The starting design is a 118-residue nanobody modelled against a DUF3841 domain-containing protein from Bacteroidota. It lies across a largely aromatic surface, using all three binding loops (CDR1, CDR2 and CDR3) and one side of its framework. All structures and binding outcomes here come from computation, and none has been measured.

Target sequence: MTLWTIQTIDWYNDFLKKGTIYVSREHIDEYYDFCLFGYNWLRNKMDSSVGKRPFQNCYPIWAWYQYKNSEKKKPDLRAVGFLRKGTRGVRIEIKKKESEVLLSDFMLWQIPYFHHDFIGRNKNERKNFSNKLEKIGMATSHIGKLPKDLRKEMIKSWDRVLDLDFNDRYFTKARKNKRIQATFWSLSIDEVVKVDEFTAR

Starting nanobody: QVQLVESGGGLVQAGGSLRLSCVVSGSISDLGVMGWYRQAPGKQRELVAAITGSGLTYYVDSVKGRFTISKDNAKKTVYLQMNSLKPEDTADYFCNLFYPPFNSYSVWGQGTQVTVSS

The predicted pose of the binder on its target:
Amino acid sequence: MTLWTIQTIDWYNDFLKKGTIYVSREHIDEYYDFCLFGYNWLRNKMDSSVGKRPFQNCYPIWAWYQYKNSEKKKPDLRAVGFLRKGTRGVRIEIKKKESEVLLSDFMLWQIPYFHHDFIGRNKNERKNFSNKLEKIGMATSHIGKLPKDLRKEMIKSWDRVLDLDFNDRYFTKARKNKRIQATFWSLSIDEVVKVDEFTAR
Amino acid sequence: QVQLVESGGGLVQAGGSLRLSCVVSGSISDLGVMGWYRQAPGKQRELVAAITGSGLTYYVDSVKGRFTISKDNAKKTVYLQMNSLKPEDTADYFCNLFYPPFNSYSVWGQGTQVTVSS
């Protein structure tokens, strides 16, 4: 499959030097400690779907499978938000085996990442979970305070982050209109198809 | 450059309310996550609330039900409505814009002081 990862020039030069690159915990900004639960959930899903992490503190490398929608899959380098304005970067087009890549819905990913809420299949399932919370005196879910059974039910609902055909309009868009991200454990030089340099806008 | 400018801090009695504003100058993308962080003297900076480009919100437990994060995309402004304030809420409050998870990059505002008197 074809993917696009956006990285700094310094990251890319380190990659060229090493030939194969990984991301580890120390490469994650310290201000994102709140996201560790979601990262651990994702890493566990990757272990079972694309192979075990190479080492204990290995974190995913991120790429786009479908940046905007099915008609605009490749990240548009004129867009903002890839890197800090003025940073020299690269868009790396890569070829990966489908078995090495976990695809996810970017919009839904933000729920295990920091929102920690239930992803119901439909209105009835959302109402049912909300009623269970109400019975125990909770106005909103909090993963650390949930009874074991409700916690498991909420975490199980996050499998819908990985279901690209899930399209309940309360949460997300149809597959053709999703932003679809990709995660994998390593990137090797022989997987690179094209490199486009840019200065971040 | 993207710049974040906070306002609305001040001194308030316990039980009172404040509304913080964060105005974004420059271009932002719907991939960005806006957040409010706070830092009390001698403590680490902590996330208080966050809002995604799609409007999903997050709150730390100590502020759930009292604080509300919202945004106005037309004004490029993020708000933090703080109700039922407690002395424990006393801190410097910082606006943040970050772009998960590719680049682990963030932009910070200068901060605005909130002091809650008992």

Residues are numbered sequentially along each chain, not by an antibody scheme. In CDR3, Phe98 rests against target Tyr32, Phe34 and Tyr113, Tyr99 covers target Gly81, and Phe102 reaches the target strand from Trp62 to Trp64. CDR1 sets Leu31 beside target Trp64 and Phe106, while CDR2 lies along the target from Gln110 to His115. The framework meets target Tyr31, Phe34, Ser141 and His142.

Each mutant is made from, and compared with, the best design so far, called the parent.

## Mutant 1: positions 103 and 105

Changing asparagine 103 to glutamate and tyrosine 105 to glutamine has an essentially neutral predicted effect. Asn103 touches target Leu83, whereas Glu103 lies against target Tyr32 and Tyr113 and hydrogen bonds to Tyr39 and Tyr113. Gln105 keeps target Leu83 but gives up Arg84. Binder Phe102 also loses target Trp62 and Trp64, so gains and losses may cancel. Neither substitution is kept.

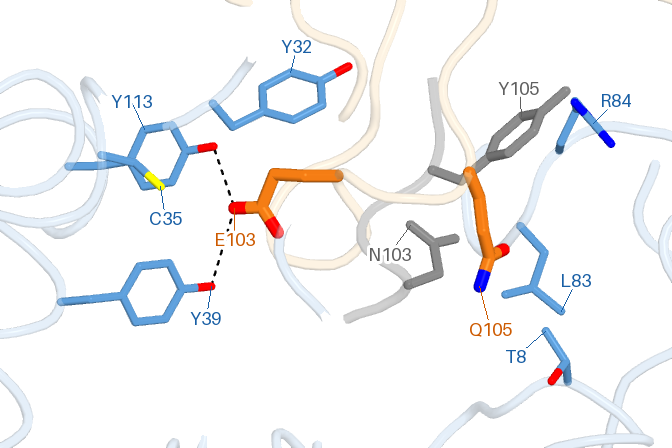
Asparagine 103 to glutamate and tyrosine 105 to glutamine, with the old binder overlaid on the new pose, old side chains gray, new ones orange, and target residues including Tyr39, Leu83 and Tyr113 blue. Only one of the repeated predictions is pictured each time, with dashes for its possible hydrogen bonds; the description keeps to bonds found in a majority of the models.

## Mutant 2: positions 28 and 98

With isoleucine 28 to threonine and phenylalanine 98 to asparagine, the nanobody is expected to be a much weaker binder. Ile28 only grazes target Val80, but Phe98 sits among target Tyr32, Phe34 and Tyr113. The mutant cannot be placed reliably, so its contacts are unknown. Removing a ring from an aromatic cluster seems the likelier cause, although the substitutions are not tested separately.

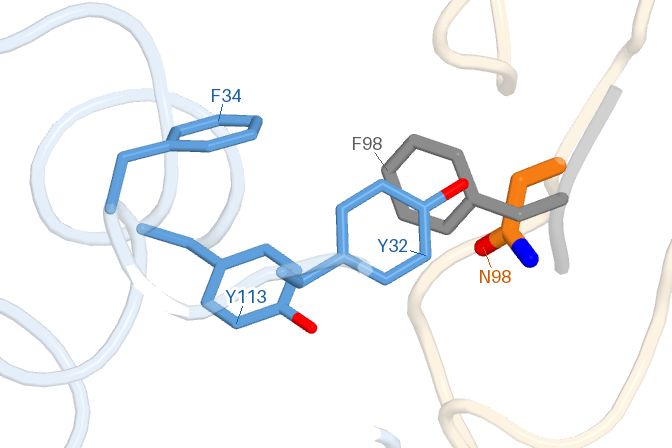
Phenylalanine 98 to asparagine, beside target Tyr32, Phe34 and Tyr113.

## Mutant 3: position 99

The predicted effect of tyrosine 99 to threonine is negative. Tyrosine lies against target Gly81, which threonine scarcely reaches. Glycine leaves its backbone exposed, and a flat ring probably covers it better than a short, branched side chain. Elsewhere, binder Asp30 gains a salt bridge to target Lys68, and binder Thr52 loses its hydrogen bond to target Gln110.

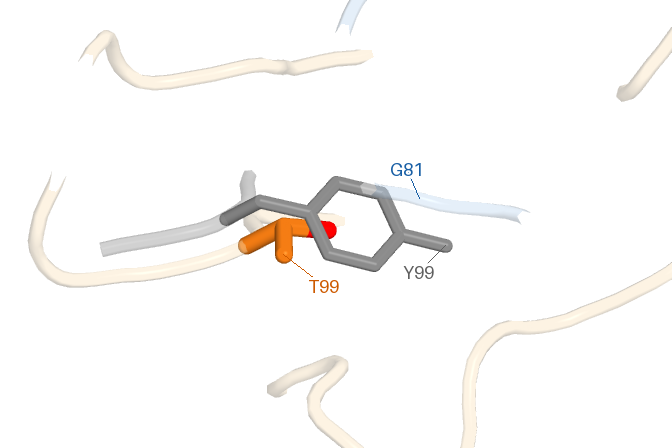
Tyrosine 99 to threonine, next to target Gly81.

## Mutant 4: position 105

Tyrosine 105 to arginine has a strongly negative predicted effect. The parent's ring rests on target Leu83 and Arg84, and no dependable arrangement emerges for the mutant. Glutamine is tolerated here in mutant 1, albeit with a second substitution, so losing the ring may not be the whole explanation. Repulsion between the new arginine and target Arg84 is plausible.

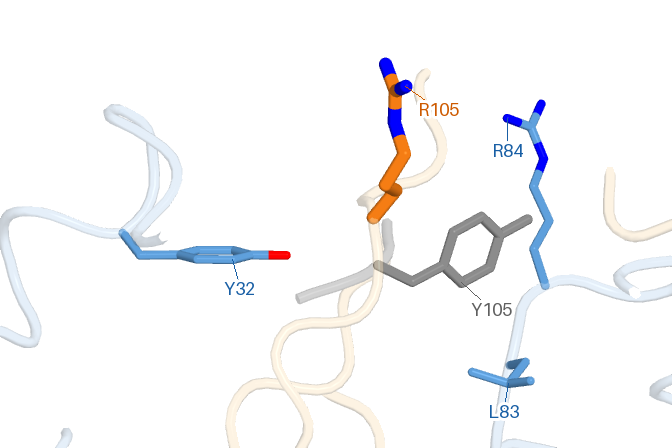
Tyrosine 105 to arginine, with target Tyr32, Leu83 and Arg84.

## Mutant 5: positions 33 and 102

Combining valine 33 to histidine with phenylalanine 102 to leucine is expected to give a far weaker binder. In the parent, Val33 contacts target Phe114, and Phe102 spans target Trp62, Ala63 and Trp64. The mutant's placement is uncertain. Leucine may cover the strand poorly, histidine may crowd target Phe114, or both may contribute.

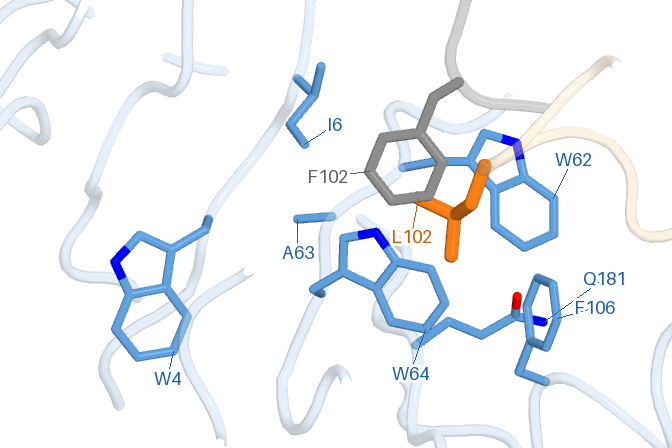
Phenylalanine 102 to leucine, near target Trp62, Ala63 and Trp64.

## Mutant 6: position 99

For tyrosine 99 to glycine, the predicted effect is large and negative. No side chain remains to cover target Gly81, and the model finds no convincing complex. Glycine also makes a backbone more flexible, which could loosen CDR3 and explain why it fares worse than threonine.

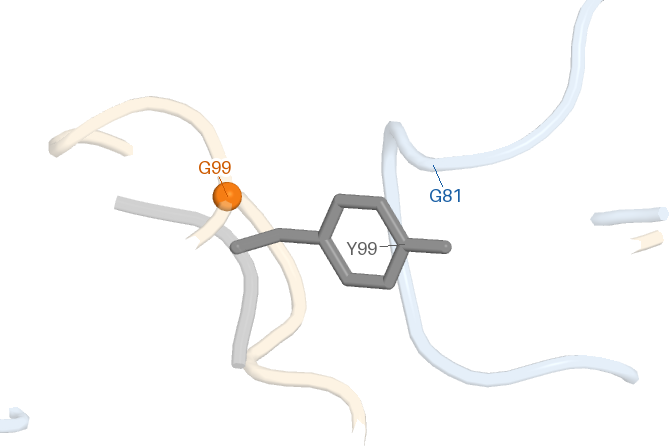
Tyrosine 99 to glycine, opposite target Gly81.

## Mutant 7: position 99

Changing tyrosine 99 to arginine is expected to make a much weaker binder. Without a reliable model of the complex, nothing shows whether arginine reaches target Gly81 as tyrosine does. Length alone apparently does not suffice, and the three replacements together suggest a preference for an uncharged ring.

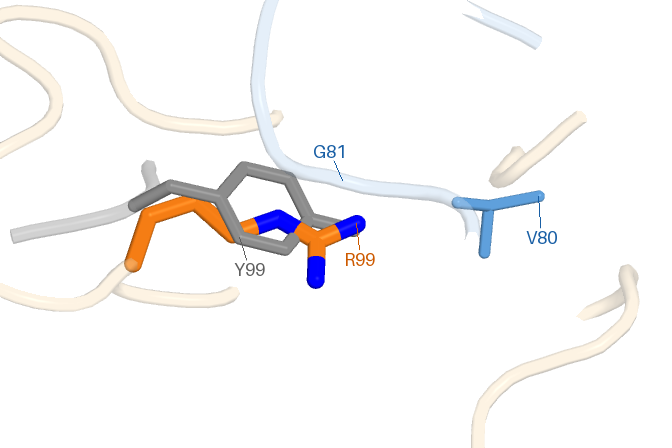
Tyrosine 99 to arginine, beside target Val80 and Gly81.

## Mutant 8: position 101

Proline 101 to leucine leaves predicted binding about the same. Proline contacts target Trp62, while leucine meets target Trp64, Phe82 and Phe106. This aromatic region seems to accept either nonpolar residue. Binder Tyr37 gains target Tyr32, but binder Thr52 and Tyr58 both lose target Phe114, perhaps offsetting any benefit. The starting design remains the parent.

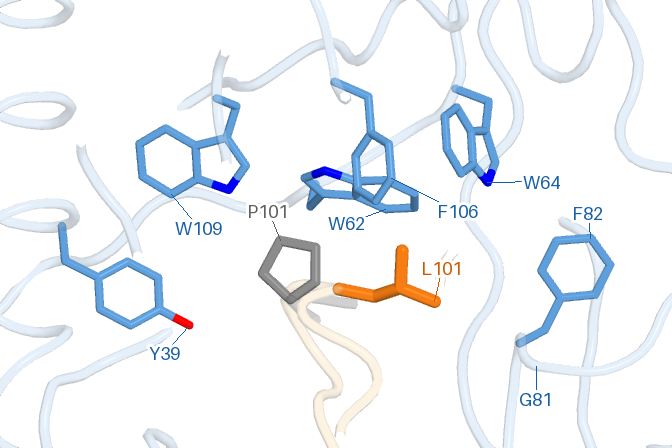
Proline 101 to leucine, among target Trp62, Trp64, Phe82 and Phe106.

## Mutant 9: positions 58 and 104

Tyrosine 58 to phenylalanine and serine 104 to glycine together have a positive predicted effect. Tyr58 contacts target Phe114, and Phe58 adds target Gln110, Ile111 and His116. Removing the hydroxyl may let the ring settle against this partly nonpolar patch. Ser104 has no consistent partner, and Gly104 only brushes target Asp29, but glycine could alter the loop's shape, so neither substitution can take sole credit.

Binder Pro100 also gains target Phe106, while the hydrogen bonds from CDR2 to target Gln110 and His115 disappear. Losing hydrogen bonds therefore need not worsen a prediction. This mutant becomes the parent.

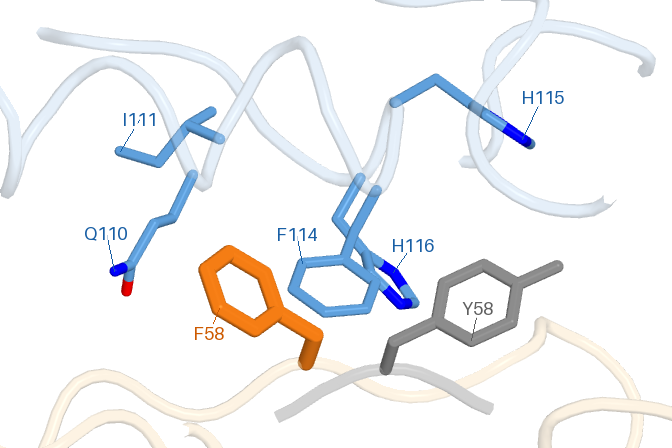
Tyrosine 58 to phenylalanine, with target Gln110, Ile111, Phe114 and His116.

## Mutant 10: positions 31 and 104

With leucine 31 to methionine and glycine 104 to leucine, the design is expected to be a stronger binder. Met31 retains leucine's contacts with target Trp64, Phe106 and Arg179 and also reaches Tyr67. Leu104 trades glycine's glancing approach to target Asp29 for contact with Leu83. Flexible methionine suits aromatic surroundings, and two leucines can bury nonpolar surface together, so either change could help. Binder Phe98 and Pro101 also gain target Phe114 and Gln181, respectively. Both substitutions are carried forward.

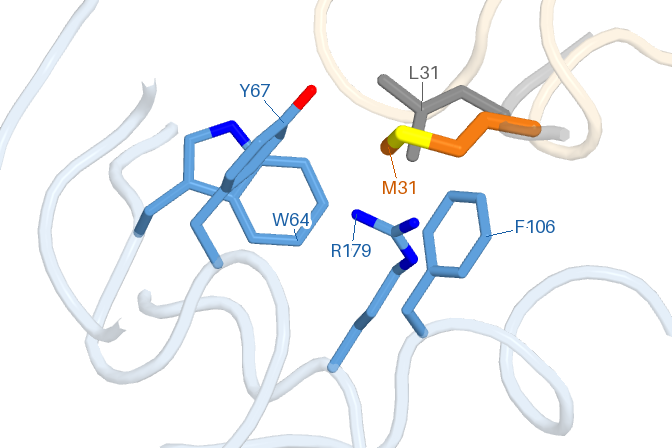
Leucine 31 to methionine, among target Trp64, Tyr67, Phe106 and Arg179.

## Mutant 11: position 52

The predicted effect of threonine 52 to asparagine is positive. Thr52 lies against target Gln110, whereas Asn52 lies against target Phe114. Farther away, binder Tyr37 now touches target Tyr31 and hydrogen bonds to its backbone, and binder Leu56 meets target His115. Binder Val33 and Leu47 lose target Phe114. The local exchange does not by itself explain the gain, which may come from a shift in how the whole nanobody sits. Asn52 joins the parent.

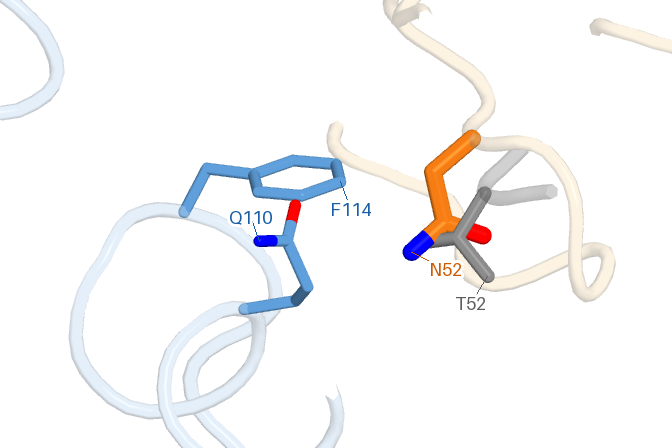
Threonine 52 to asparagine, near target Gln110 and Phe114.

## Mutant 12: positions 29 and 31

Serine 29 to tryptophan, paired with methionine 31 to tyrosine, is expected to produce a far weaker binder. Ser29 only skims target Val80, while Met31 fits among target Trp64, Tyr67, Phe106 and Arg179. The mutant has no trustworthy placement. A rigid tyrosine may not fit where leucine and methionine do, though the bulky tryptophan could also be responsible.

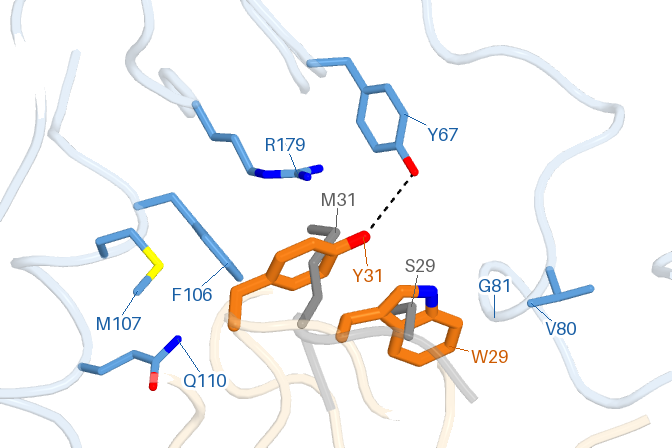
Methionine 31 to tyrosine and serine 29 to tryptophan, with target Tyr67, Val80, Phe106 and Arg179.

## Mutant 13: positions 54 and 100

Changing serine 54 to isoleucine and proline 100 to leucine has a negative predicted effect. Ile54 reaches target Met107, where serine has no lasting contact. Leu100 keeps proline's partners, target Phe106 and Tyr113, and adds Gln110, which also gains a hydrogen bond with binder Asn52. These added contacts do not explain the result. Proline may help hold CDR3 in shape, but its contribution is not isolated.

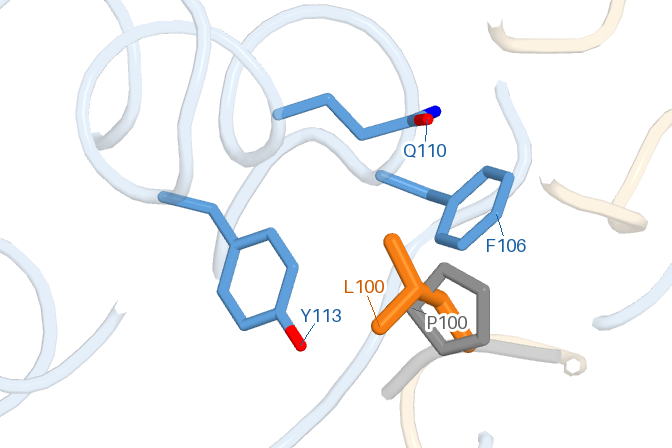
Proline 100 to leucine, beside target Phe106, Gln110 and Tyr113.

## Mutant 14: positions 99 and 106

For tyrosine 99 to arginine with serine 106 to aspartate, the predicted effect is strongly negative. In the parent, Tyr99 still covers target Gly81, and Ser106 lies just within reach of target Tyr32 and Arg84. The mutant's contacts cannot be assigned with confidence. Arg99 alone causes a large predicted loss in mutant 7, so it may be enough here, and Asp106 does not rescue it.

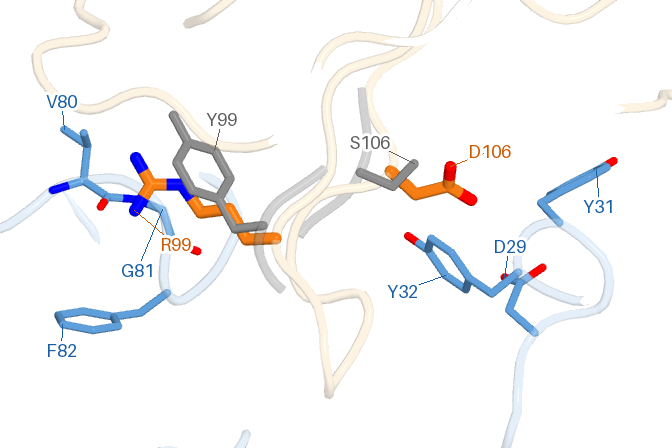
Tyrosine 99 to arginine and serine 106 to aspartate, overlaid on the parent's pose near target Tyr32, Val80 and Gly81.

## Mutant 15: positions 30 and 105

A nanobody carrying aspartate 30 to tyrosine and tyrosine 105 to valine is expected to be a much weaker binder. Asp30 makes only marginal contact with target Arg179, whereas Tyr105 spreads over target Gly81, Leu83 and Arg84. The model does not settle on a complex. Valine may be too short for that loop, or replacing a negative charge with a large ring near target Arg179 may be costly.

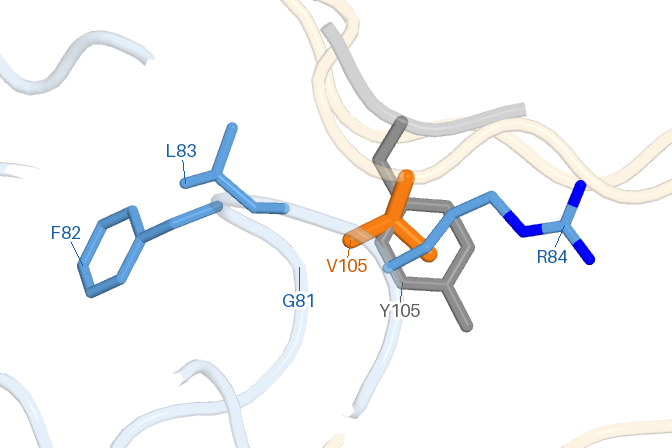
Tyrosine 105 to valine, overlaid on the parent's pose beside target Gly81, Leu83 and Arg84.

## Mutant 16: positions 56 and 58

Leucine 56 to asparagine and phenylalanine 58 to glutamine have a large negative predicted effect. Leu56 rests on target His115, which Asn56 hardly reaches. Gln58 keeps phenylalanine's contact with target Phe114 but loses Phe34. Binder Lys64 also loses target His142 and its hydrogen bond to the backbone of target Ser141. Polar amides probably cover these rings less well than nonpolar side chains, although each substitution's share is unknown. The parent is retained.

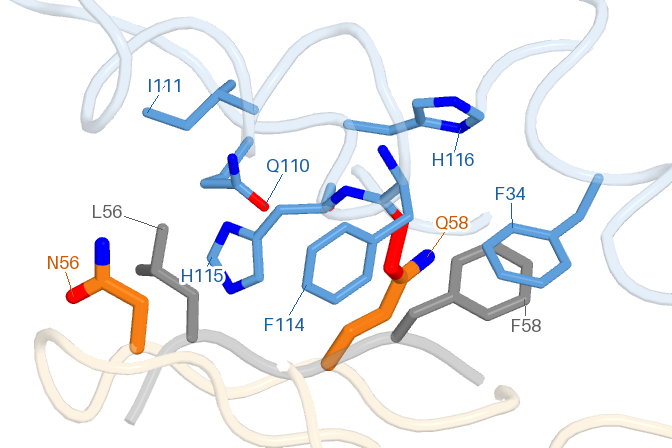
Phenylalanine 58 to glutamine and leucine 56 to asparagine, with target Phe34, Phe114 and His115.

## What the target asks of a binder

The best design overall is mutant 11, which is expected to be a much stronger binder than the start. It carries leucine 31 to methionine, threonine 52 to asparagine, tyrosine 58 to phenylalanine and, by way of glycine, serine 104 to leucine.

Final nanobody: QVQLVESGGGLVQAGGSLRLSCVVSGSISDMGVMGWYRQAPGKQRELVAAINGSGLTFYVDSVKGRFTISKDNAKKTVYLQMNSLKPEDTADYFCNLFYPPFNLYSVWGQGTQVTVSS

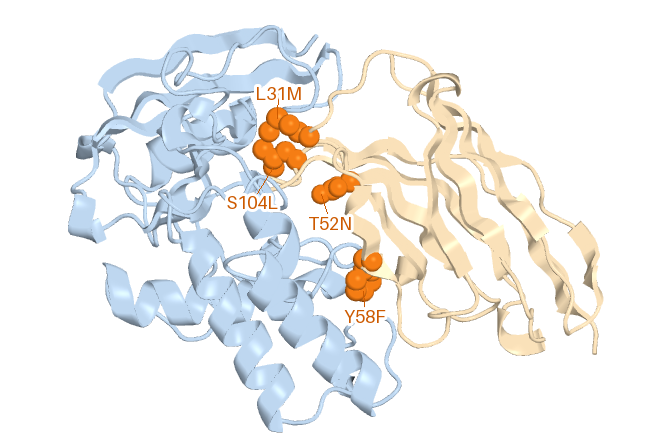
The final complex, with the target pale blue, the binder pale orange and side chains that differ from the start as orange spheres.

The predictions favor a CDR3 rich in rings and nonpolar side chains. The clearest case is binder Tyr99 over target Gly81, where every replacement tried is unfavorable. Paired substitutions give less direct support for Phe98 against target Tyr32 and Phe34, Pro100 against target Phe106 and Tyr113, Phe102 along target Trp62 to Trp64, and Leu104 beside target Leu83. Binder position 101 accepts proline or leucine. Position 105 suits tyrosine, with glutamine tolerated alongside Glu103.

Outside CDR3, the predictions favor asparagine at binder position 52 beside target Phe114. On the evidence of paired changes, they also favor flexible, nonpolar methionine at 31, leucine at 56 and phenylalanine at 58. The framework completes the modelled interface at target Tyr31, Phe34, Ser141 and His142, though no mutant tests it.

The changes to avoid are a small or positively charged residue at binder position 99 and arginine at 105. The predictions also disfavor bulky rings at 29 and 31 together, and polar amides at 56 and 58 together. Extra contacts alone do not ensure a predicted gain, as the best design adds to the interface while leaving the rings and prolines of CDR3 in place.